# Notes on a minibinder for a DUF1064 domain

## The target surface and the starting binder

The target was a bacterial DUF1064 domain-containing protein. The site posed a mixed chemical problem. Along one helix, small and greasy residues that reward close packing sat among charged ones that punish a badly placed charge, and a strand and a loop at the edge added two more hydrophobic side chains and an acid. A binder had to cover the greasy parts without stranding polar groups or setting like charges together.

Target sequence: MNFSKYHAKPVTIDGIRFASQKEGSRYCELKVLARAGKISDLQLQVPFVLSKAHRRTGEKRMTSGKKYVADFVYYDCINKRQVVEDVKGFRTKEYLVKREWMFEKYGIEIHEV

Starting binder, 71 residues: DDKRKFIETGIKLAISYAEKGEVDKAKSTMLKIVKKIDDKDKILFNSLLKKIDPDGYYGQLYELAKIYLAQ

Co-folded model of the target and the binder:
Amino acid sequence: MNFSKYHAKPVTIDGIRFASQKEGSRYCELKVLARAGKISDLQLQVPFVLSKAHRRTGEKRMTSGKKYVADFVYYDCINKRQVVEDVKGFRTKEYLVKREWMFEKYGIEIHEV
Amino acid sequence: DDKRKFIETGIKLAISYAEKGEVDKAKSTMLKIVKKIDDKDKILFNSLLKKIDPDGYYGQLYELAKIYLAQ
């Protein structure tokens, strides 16, 4: 029973360790697109705050917050918009909650590849 | 020799697709090369790749082909 083995194979490309071959191959595709000028400002593992950490009155410590970490964020030069991308693997309940939260808070529809 | 021409022409074509941002075509072209070369051919492949792309600017195409082939 090996249903998870394909998305669990890490790979290292350009000195970057990717948790799966699918993430690594997507990185390669995005780099090619960037070199061709189709996308720009490629960033990896980008956090988005979903619930604020904040400082209670009179305290130096911040409360805990929730965040979504996108696999990739880049600017789509063709459609002239930011893309927030998650490489589809197994969609956990936590991910599905965060996906809806991203839309509610930011109006961002995550591009799932 | 026919194999040298196959490899050299294929690398140039894959890079041409990559320059246009045609990632699927670039990947497919590189995969066709990698599938048809054996261990002896790898020395020739690497020599031609270095000749065509001396700075390794399109190295991600080869990495992409290797990942796909390993699946």
């Amino acid at each position: 029973m090996n249903f998870s083995k394909y998305h669990a194979k890490p790979v290292t490309i350009d000195g970057i360790r990717f948790a799966s071959q699918k993430e690594g191959s997507r990185y390669c595709e995005l780099k090619v697109l960037a070199r061709a000028g189709k996308i720009s400002d490629l960033q990896l593992q980008v956090p988005f705050v979903l619930s604020k950490a904040h400082r209670r009155t009179g305290e130096k410590r911040m409360t805990s917050g929730k965040k979504y970490v996108a696999d990739f964020v880049y600017y789509d030069c063709i459609n002239k918009r930011q893309v927030v991308e998650d490489v589809k693997g197994f969609r956990t309940k936590e991910y599905l909650v965060k996906r809806e939260w991203m839309f509610e808070k930011y109006g961002i529809e995550i591009h799932e590849v | 020799d026919d194999k040298r021409k196959f490899i050299e022409t294929g690398i140039k074509l894959a890079i041409s697709y990559a320059e246009k941002g045609e990632v699927d075509k670039a990947k497919s072209t590189m995969l066709k090369i990698v599938k048809k070369i054996d261990d002896k051919d790898k020395i020739l492949f690497n020599s031609l790749l270095k000749k065509i792309d001396p700075d390794g600017y399109y190295g991600q195409l080869y990495e992409l082909a290797k990942i796909y082939l390993a699946q």

All structures and outcomes here are a prediction model's output, and no experiment has tested them.

In the starting model, the binder's second helix placed Val23 against target Glu29, Val32 and Leu33. Its fourth helix ran along target Ile13, Gln21, Ser25, Cys28 and Glu29, using Glu63, Leu64 and Ile67, while Gln60 hydrogen-bonded to target Asp14. In the loop before that helix, Tyr57 lay against target Arg35 and hydrogen-bonded to it through its backbone. This design was the first reference; each variant was built on the reference of the moment.

## The strand edge and the second helix

The first variant carried Glu63Phe, on the fourth helix. The interface with the target after Glu63Phe was predicted to be far less stable, and the reference stayed. Glu63 had packed against target Ile13. With Phe63 the model no longer settled on a binding pose, so no new contacts could be read. An aromatic ring may simply have been too bulky for this edge.

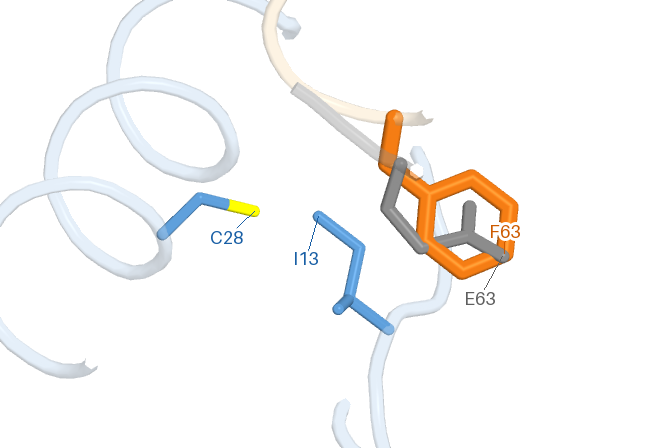
Close-up of Glu63Phe with target residues Ile13 and Cys28; the old side chain is gray, the new one orange and the target's residues blue. In every panel, a dashed line is a polar contact in that particular model; the text follows the consensus of the predictions, so the two can differ.

The next variant tested Val23Thr, on the second helix. In terms of predicted binding, Val23Thr was a large step backward from the reference, which was kept. Val23 had covered target Val32 and Leu33 and touched Glu29; with Thr23 the placement of the binder became uncertain. Threonine is close to valine in size but carries a hydroxyl, so the likely cost was polarity against a greasy patch.

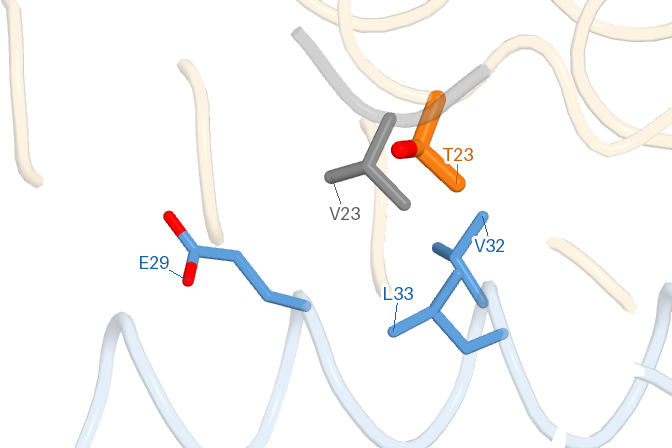
Close-up of Val23Thr with target residues Glu29, Val32 and Leu33.

## The arginine-facing loop and the start of the fourth helix

This variant paired Tyr57Glu, in the loop, with Gln60Tyr, at the start of the fourth helix. Status of the pair: predicted affinity about level with the reference, which was not replaced. Glu57 gave up the backbone hydrogen bond to target Arg35 but formed a salt bridge with it. Tyr60 kept the hydrogen bond to target Asp14 and reached Ile13 as well, and binder Lys27 gained a salt bridge with target Glu29. Gains and losses may have offset one another, though the pair cannot be separated here.

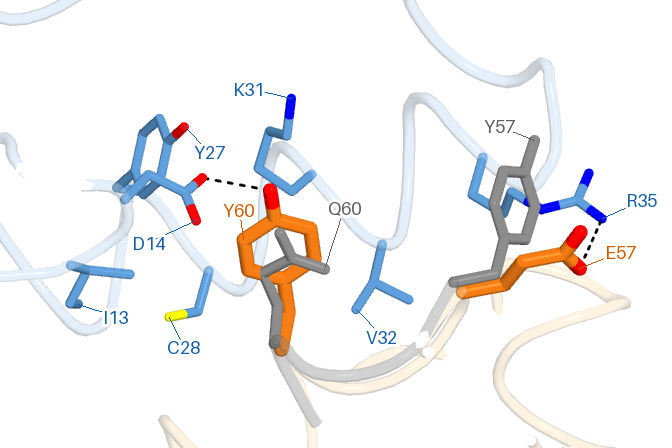
Close-up of Gln60Tyr and Tyr57Glu with target residues including Ile13, Asp14, Cys28, Lys31 and Arg35.

A single mutation followed in the same loop, Tyr58Phe. Engineered into the reference, it was predicted to tighten binding to the target, and the variant became the new reference. Tyr58 had made only slight contact with target Arg35, whereas Phe58 packed against both Val32 and Arg35. Losing the hydroxyl left a less polar ring, which plausibly suited the valine better.

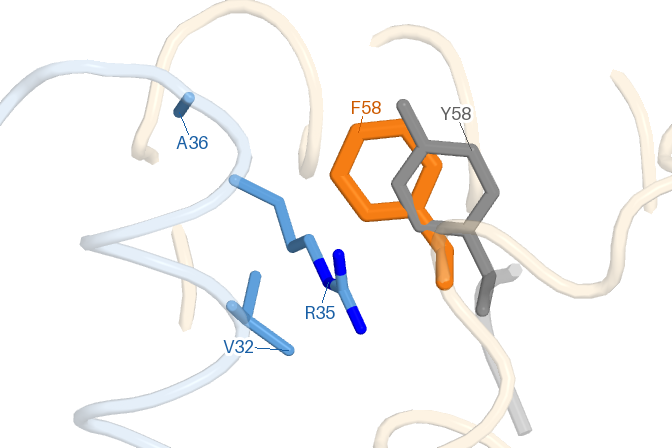
Close-up of Tyr58Phe with target residues Val32, Arg35 and Ala36.

Leu61Arg came next, one turn into the fourth helix. The interface with the target after Leu61Arg was predicted to be far less stable, so the Phe58 design remained the reference. Leu61 had rested lightly near target Val32, and the model found no reliable pose once arginine replaced it. Putting a positive charge where a greasy side chain had faced a valine is the probable reason.

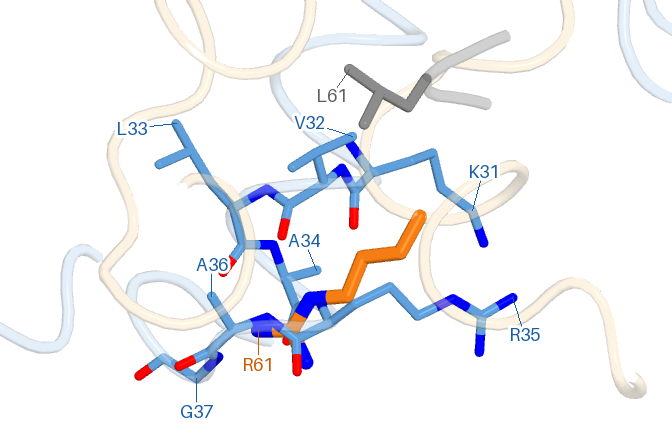
Close-up of Leu61Arg, laid onto the earlier design's pose, with target residues including Lys31, Val32 and Arg35.

## The first two helices and the acid at position 63

Two mutations were then made together: Glu19Lys on the first helix and Glu63Asp on the fourth. In terms of predicted binding, the pair was an improvement over the reference, and both were carried forward. Lys19, like Glu19, only grazed target Ala36. Asp63 still packed against target Ile13, although its negative charge now lay close to that of target Asp14. Nearby, Gln60 packed against Asp14 and Ile67 reached Ile13. The shorter acid may have let the helix sit better, but no variant separated the two mutations.

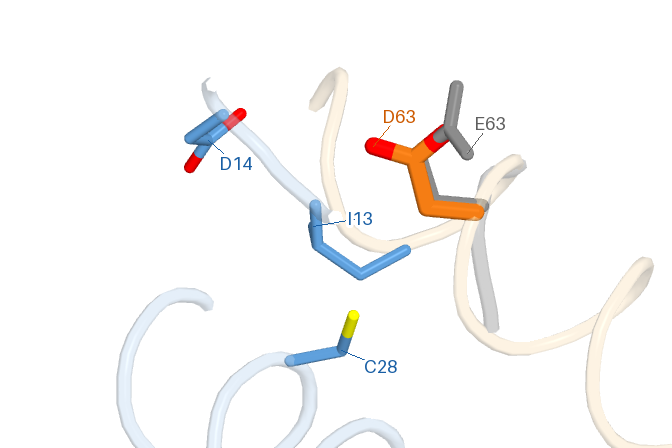
Close-up of Glu63Asp with target residues Ile13, Asp14 and Cys28.

Ala18Leu altered the first helix. Status of Ala18Leu: predicted affinity greatly diminished versus the reference, which was retained. Ala18 had made slight contact with target Val32 and Ala36, and with Leu18 the model could not place the binder dependably. Leucine is greasy enough for such neighbors, so its extra bulk is the likelier problem.

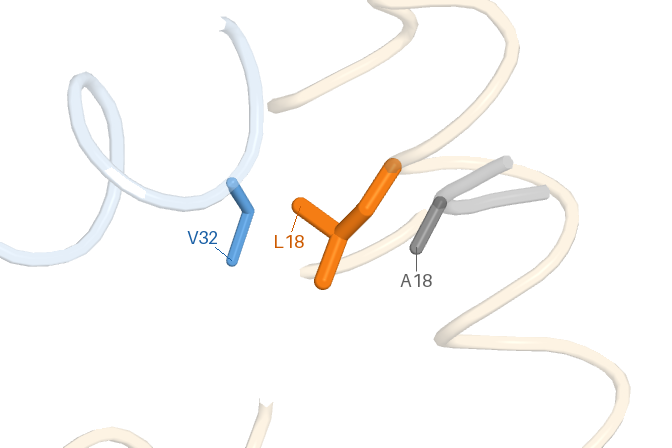
Close-up of Ala18Leu with target residue Val32.

Lys27Arg, on the second helix, kept the positive charge and changed the group carrying it. Engineered into the reference, it was predicted to tighten binding to the target, and Arg27 was carried forward. Lys27 had come only loosely near target Glu29, and Arg27 held no lasting contact with the target at all. The contacts therefore do not explain the gain.

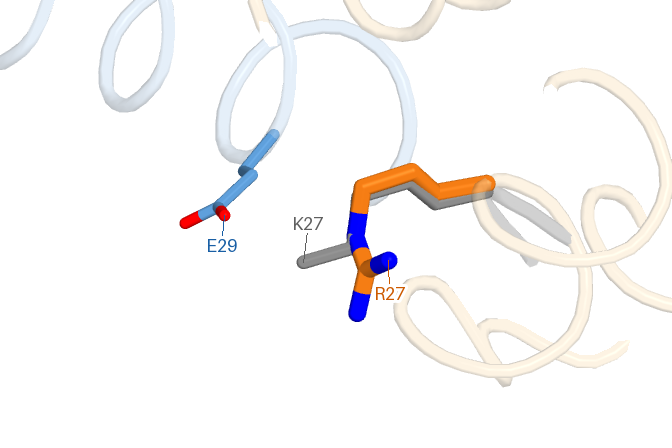
Close-up of Lys27Arg with target residue Glu29.

Ala18Leu then returned, this time with Val23Leu. The interface with the target after this pair was predicted to be far less stable, and the reference was unchanged. Val23 had been packed against target Glu29, Val32 and Leu33; neither new leucine could be assigned trustworthy contacts. Ala18Leu had already failed by itself in the model, so added bulk there could account for the result, leaving the effect of Val23Leu unknown.

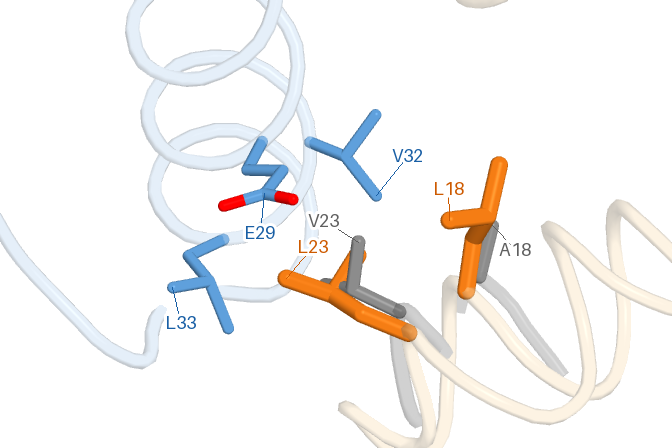
Close-up of Val23Leu and Ala18Leu, laid onto the earlier design's pose, with target residues Glu29, Val32 and Leu33.

## Along the fourth helix and back to the loop

Farther along the fourth helix, Ile67Ser was combined with Tyr68Phe. In terms of predicted binding, the pair was a large step backward from the reference, which stayed in place. Ile67 had filled the surface around target Gln21, Gly24 and Ser25, while Tyr68 had only skimmed Ser25 and Glu29. The altered binder had no dependable pose. Swapping a large greasy side chain for a small polar one is the more obvious suspect, but the two were not tested apart.

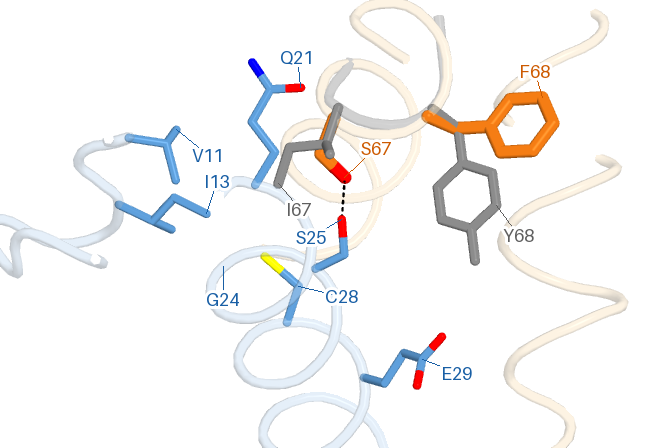
Close-up of Ile67Ser and Tyr68Phe with target residues including Gln21, Gly24, Ser25, Cys28 and Glu29.

The next variant joined Asp41Glu, on the third helix, to Tyr57Glu in the loop. Status of the pair: predicted affinity diminished versus the reference, which was kept. Position 41 had no lasting target contact before or after. Glu57 kept the backbone hydrogen bond to target Arg35, but its side chain no longer packed there and this time formed no salt bridge. Phe58 also lost its packing on target Val32. The lost packing may have mattered most.

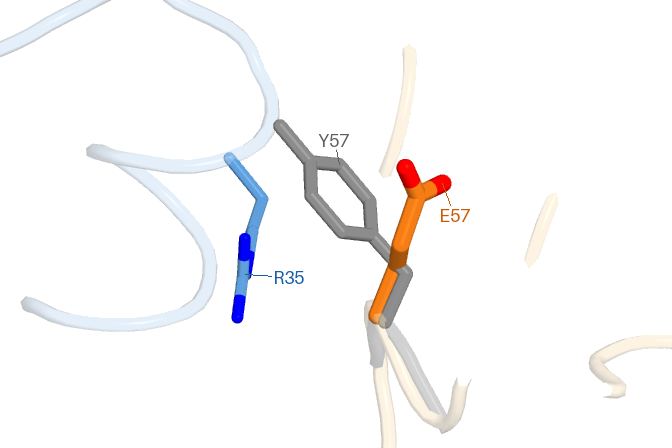
Close-up of Tyr57Glu with target residue Arg35.

Leu64Met was a conservative-looking change in the middle of the fourth helix. Engineered into the reference, it was predicted to loosen binding to the target severely, and it was not adopted. Leu64 had packed against target Ser25, Cys28 and Glu29; Met64 kept the last two and lost Ser25. Arg27 gained a salt bridge with target Glu29 and Leu61 packed against Val32, yet Phe58 let go of Val32 and Gln60 of Asp14. Methionine's different shape may have shifted the helix slightly, though the contacts only partly explain so large a drop.

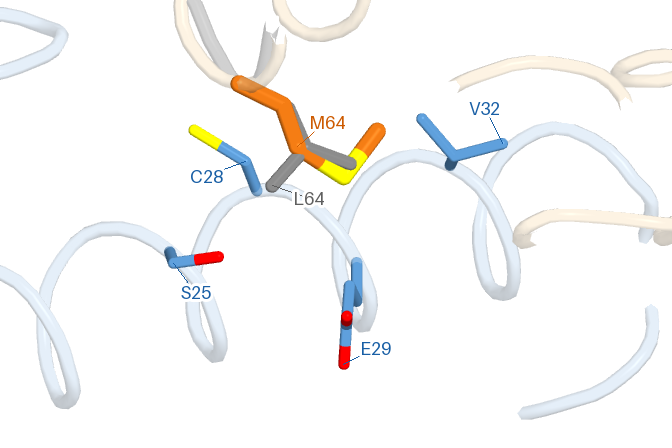
Close-up of Leu64Met with target residues Ser25, Cys28, Glu29 and Val32.

Leu64Phe and Ile67Gln were introduced together on the same helix. The interface with the target after this pair was predicted to be far less stable, and the reference stood. The two original side chains had covered target residues from Gln21 to Glu29, and the model gave no firm pose for their replacements. A bulky ring and a polar amide in place of two aliphatic side chains plausibly spoiled the fit, but their shares cannot be divided.

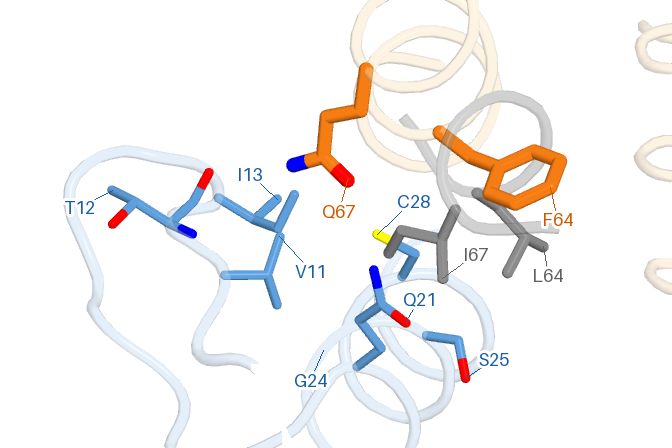
Close-up of Leu64Phe and Ile67Gln, laid onto the earlier design's pose, with target residues including Ile13, Gln21, Gly24, Ser25 and Cys28.

Ala70Ser lay near the end of the fourth helix. In terms of predicted binding, Ala70Ser was neither a gain nor a loss relative to the reference, which was not replaced. Ala70 had just touched target Gln21, and Ser70 hydrogen-bonded to it. One added polar contact at this edge was perhaps worth little overall.

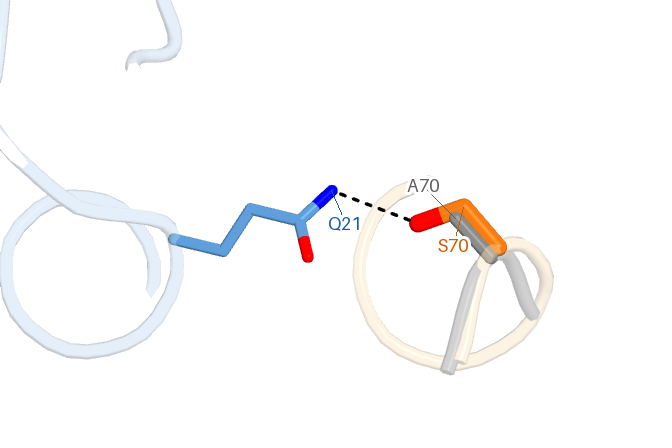
Close-up of Ala70Ser with target residue Gln21.

Tyr57Asp was then paired with Ile67Met. Status of the pair: predicted affinity greatly diminished versus the reference, which remained. Asp57 kept the backbone hydrogen bond and packing on target Arg35 and added a salt bridge. Met67 touched target Val11, Ile13, Gly24, Ser25 and Cys28 but lost Gln21, while Phe58 lost Val32 and Gln60 lost its packing on Asp14. More neighbors for Met67 did not mean a better predicted fit, perhaps because its long, flexible side chain packed less well than isoleucine.

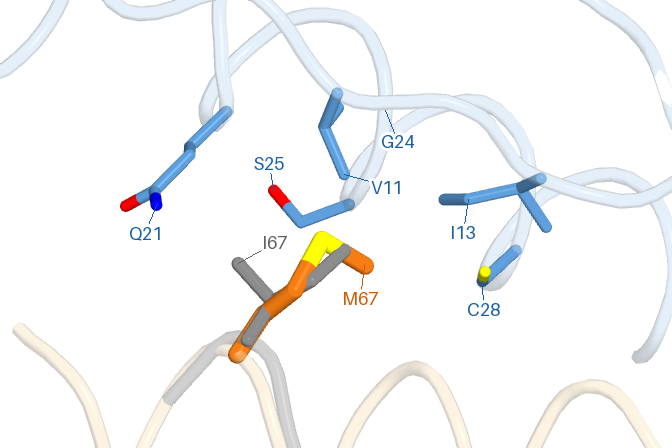
Close-up of Ile67Met with target residues including Val11, Ile13, Gln21, Gly24, Ser25 and Cys28.

Tyr57Asp appeared again, now with Ala70Ser. Engineered into the reference, this pair was predicted to preserve binding to the target, and the reference was not replaced. Asp57 kept the backbone hydrogen bond to target Arg35 and gained a salt bridge, but lost the packing; Ser70 again hydrogen-bonded to Gln21. The new charge pairing may have paid for the lost ring. Because Tyr57Asp was tolerated here, Ile67Met looks the likelier source of the previous variant's large loss.

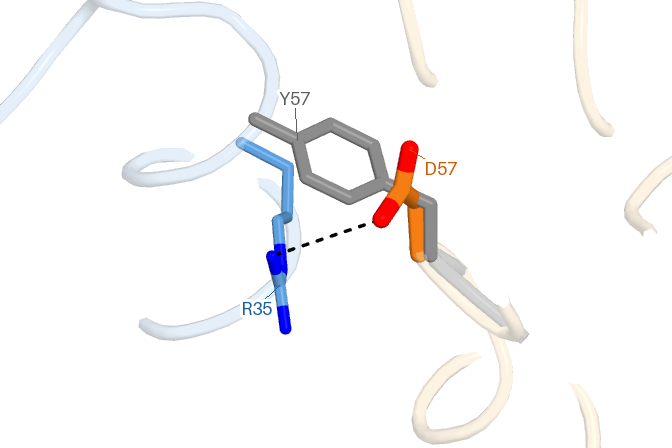
Close-up of Tyr57Asp with target residue Arg35.

Tyr57Leu was joined by Gln71Glu at the binder's tail. The interface with the target after this pair was predicted to be less stable, and the reference was kept. Leu57 preserved both the backbone hydrogen bond and the packing on target Arg35, and position 71 only brushed Gln21 before and after. Phe58, however, lost its packing on Val32. Leucine offers arginine neither an aromatic face nor a charge, which may have contributed, but the pair was not separated.

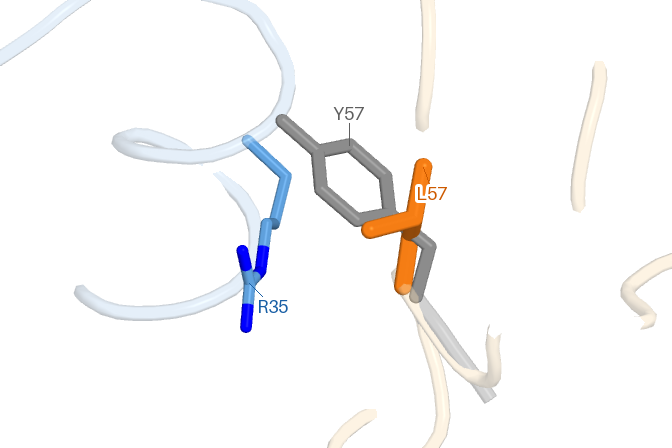
Close-up of Tyr57Leu with target residue Arg35.

## The final design

The best design overall was the reference carrying Tyr58Phe, Glu19Lys, Glu63Asp and Lys27Arg. It was predicted to be a far stronger binder than the starting design, with a confidently modelled interface.

Final binder: DDKRKFIETGIKLAISYAKKGEVDKARSTMLKIVKKIDDKDKILFNSLLKKIDPDGYFGQLYDLAKIYLAQ

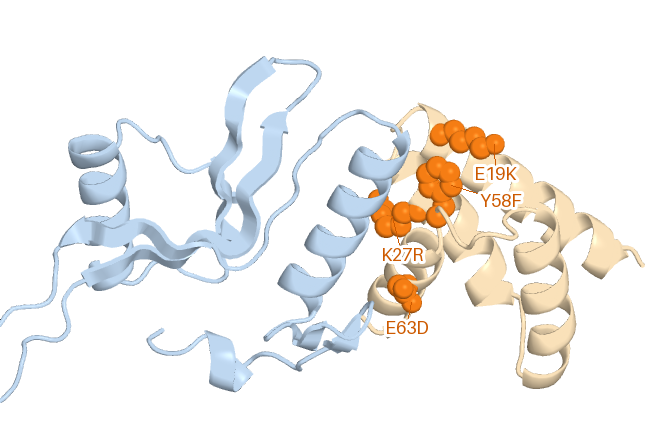
The whole final complex, with the target in pale blue, the binder in pale orange and the side chains that differ from the start as orange spheres.

## What this target wants from a binder

The predictions favor a binder whose fourth helix lies snugly along the target helix. Leu64 and Ile67 carry that contact, around target Gln21, Gly24, Ser25, Cys28 and Glu29. Both positions favor their original aliphatic side chains: Leu64Met failed alone, and every variant that changed Ile67 fell far behind, though always with a partner mutation.

Around target Val32, the predictions favor greasy side chains of the right size: valine at 23, leucine at 61, phenylalanine at 58 and a small alanine at 18. A hydroxyl at 23, a charge at 61 or extra bulk at 18 is best avoided.

Facing target Arg35, position 57 favors tyrosine, with aspartate a reasonable alternative. Glutamate gave mixed results, and leucine came out worse in its one pairing. At 63, beside target Ile13, a short acid is preferred to a bulky ring, although Glu63Asp was tested only with Glu19Lys. Arginine is favored at 27 for reasons the contacts do not show, and an extra hydrogen bond from 70 to target Gln21 appears to add little.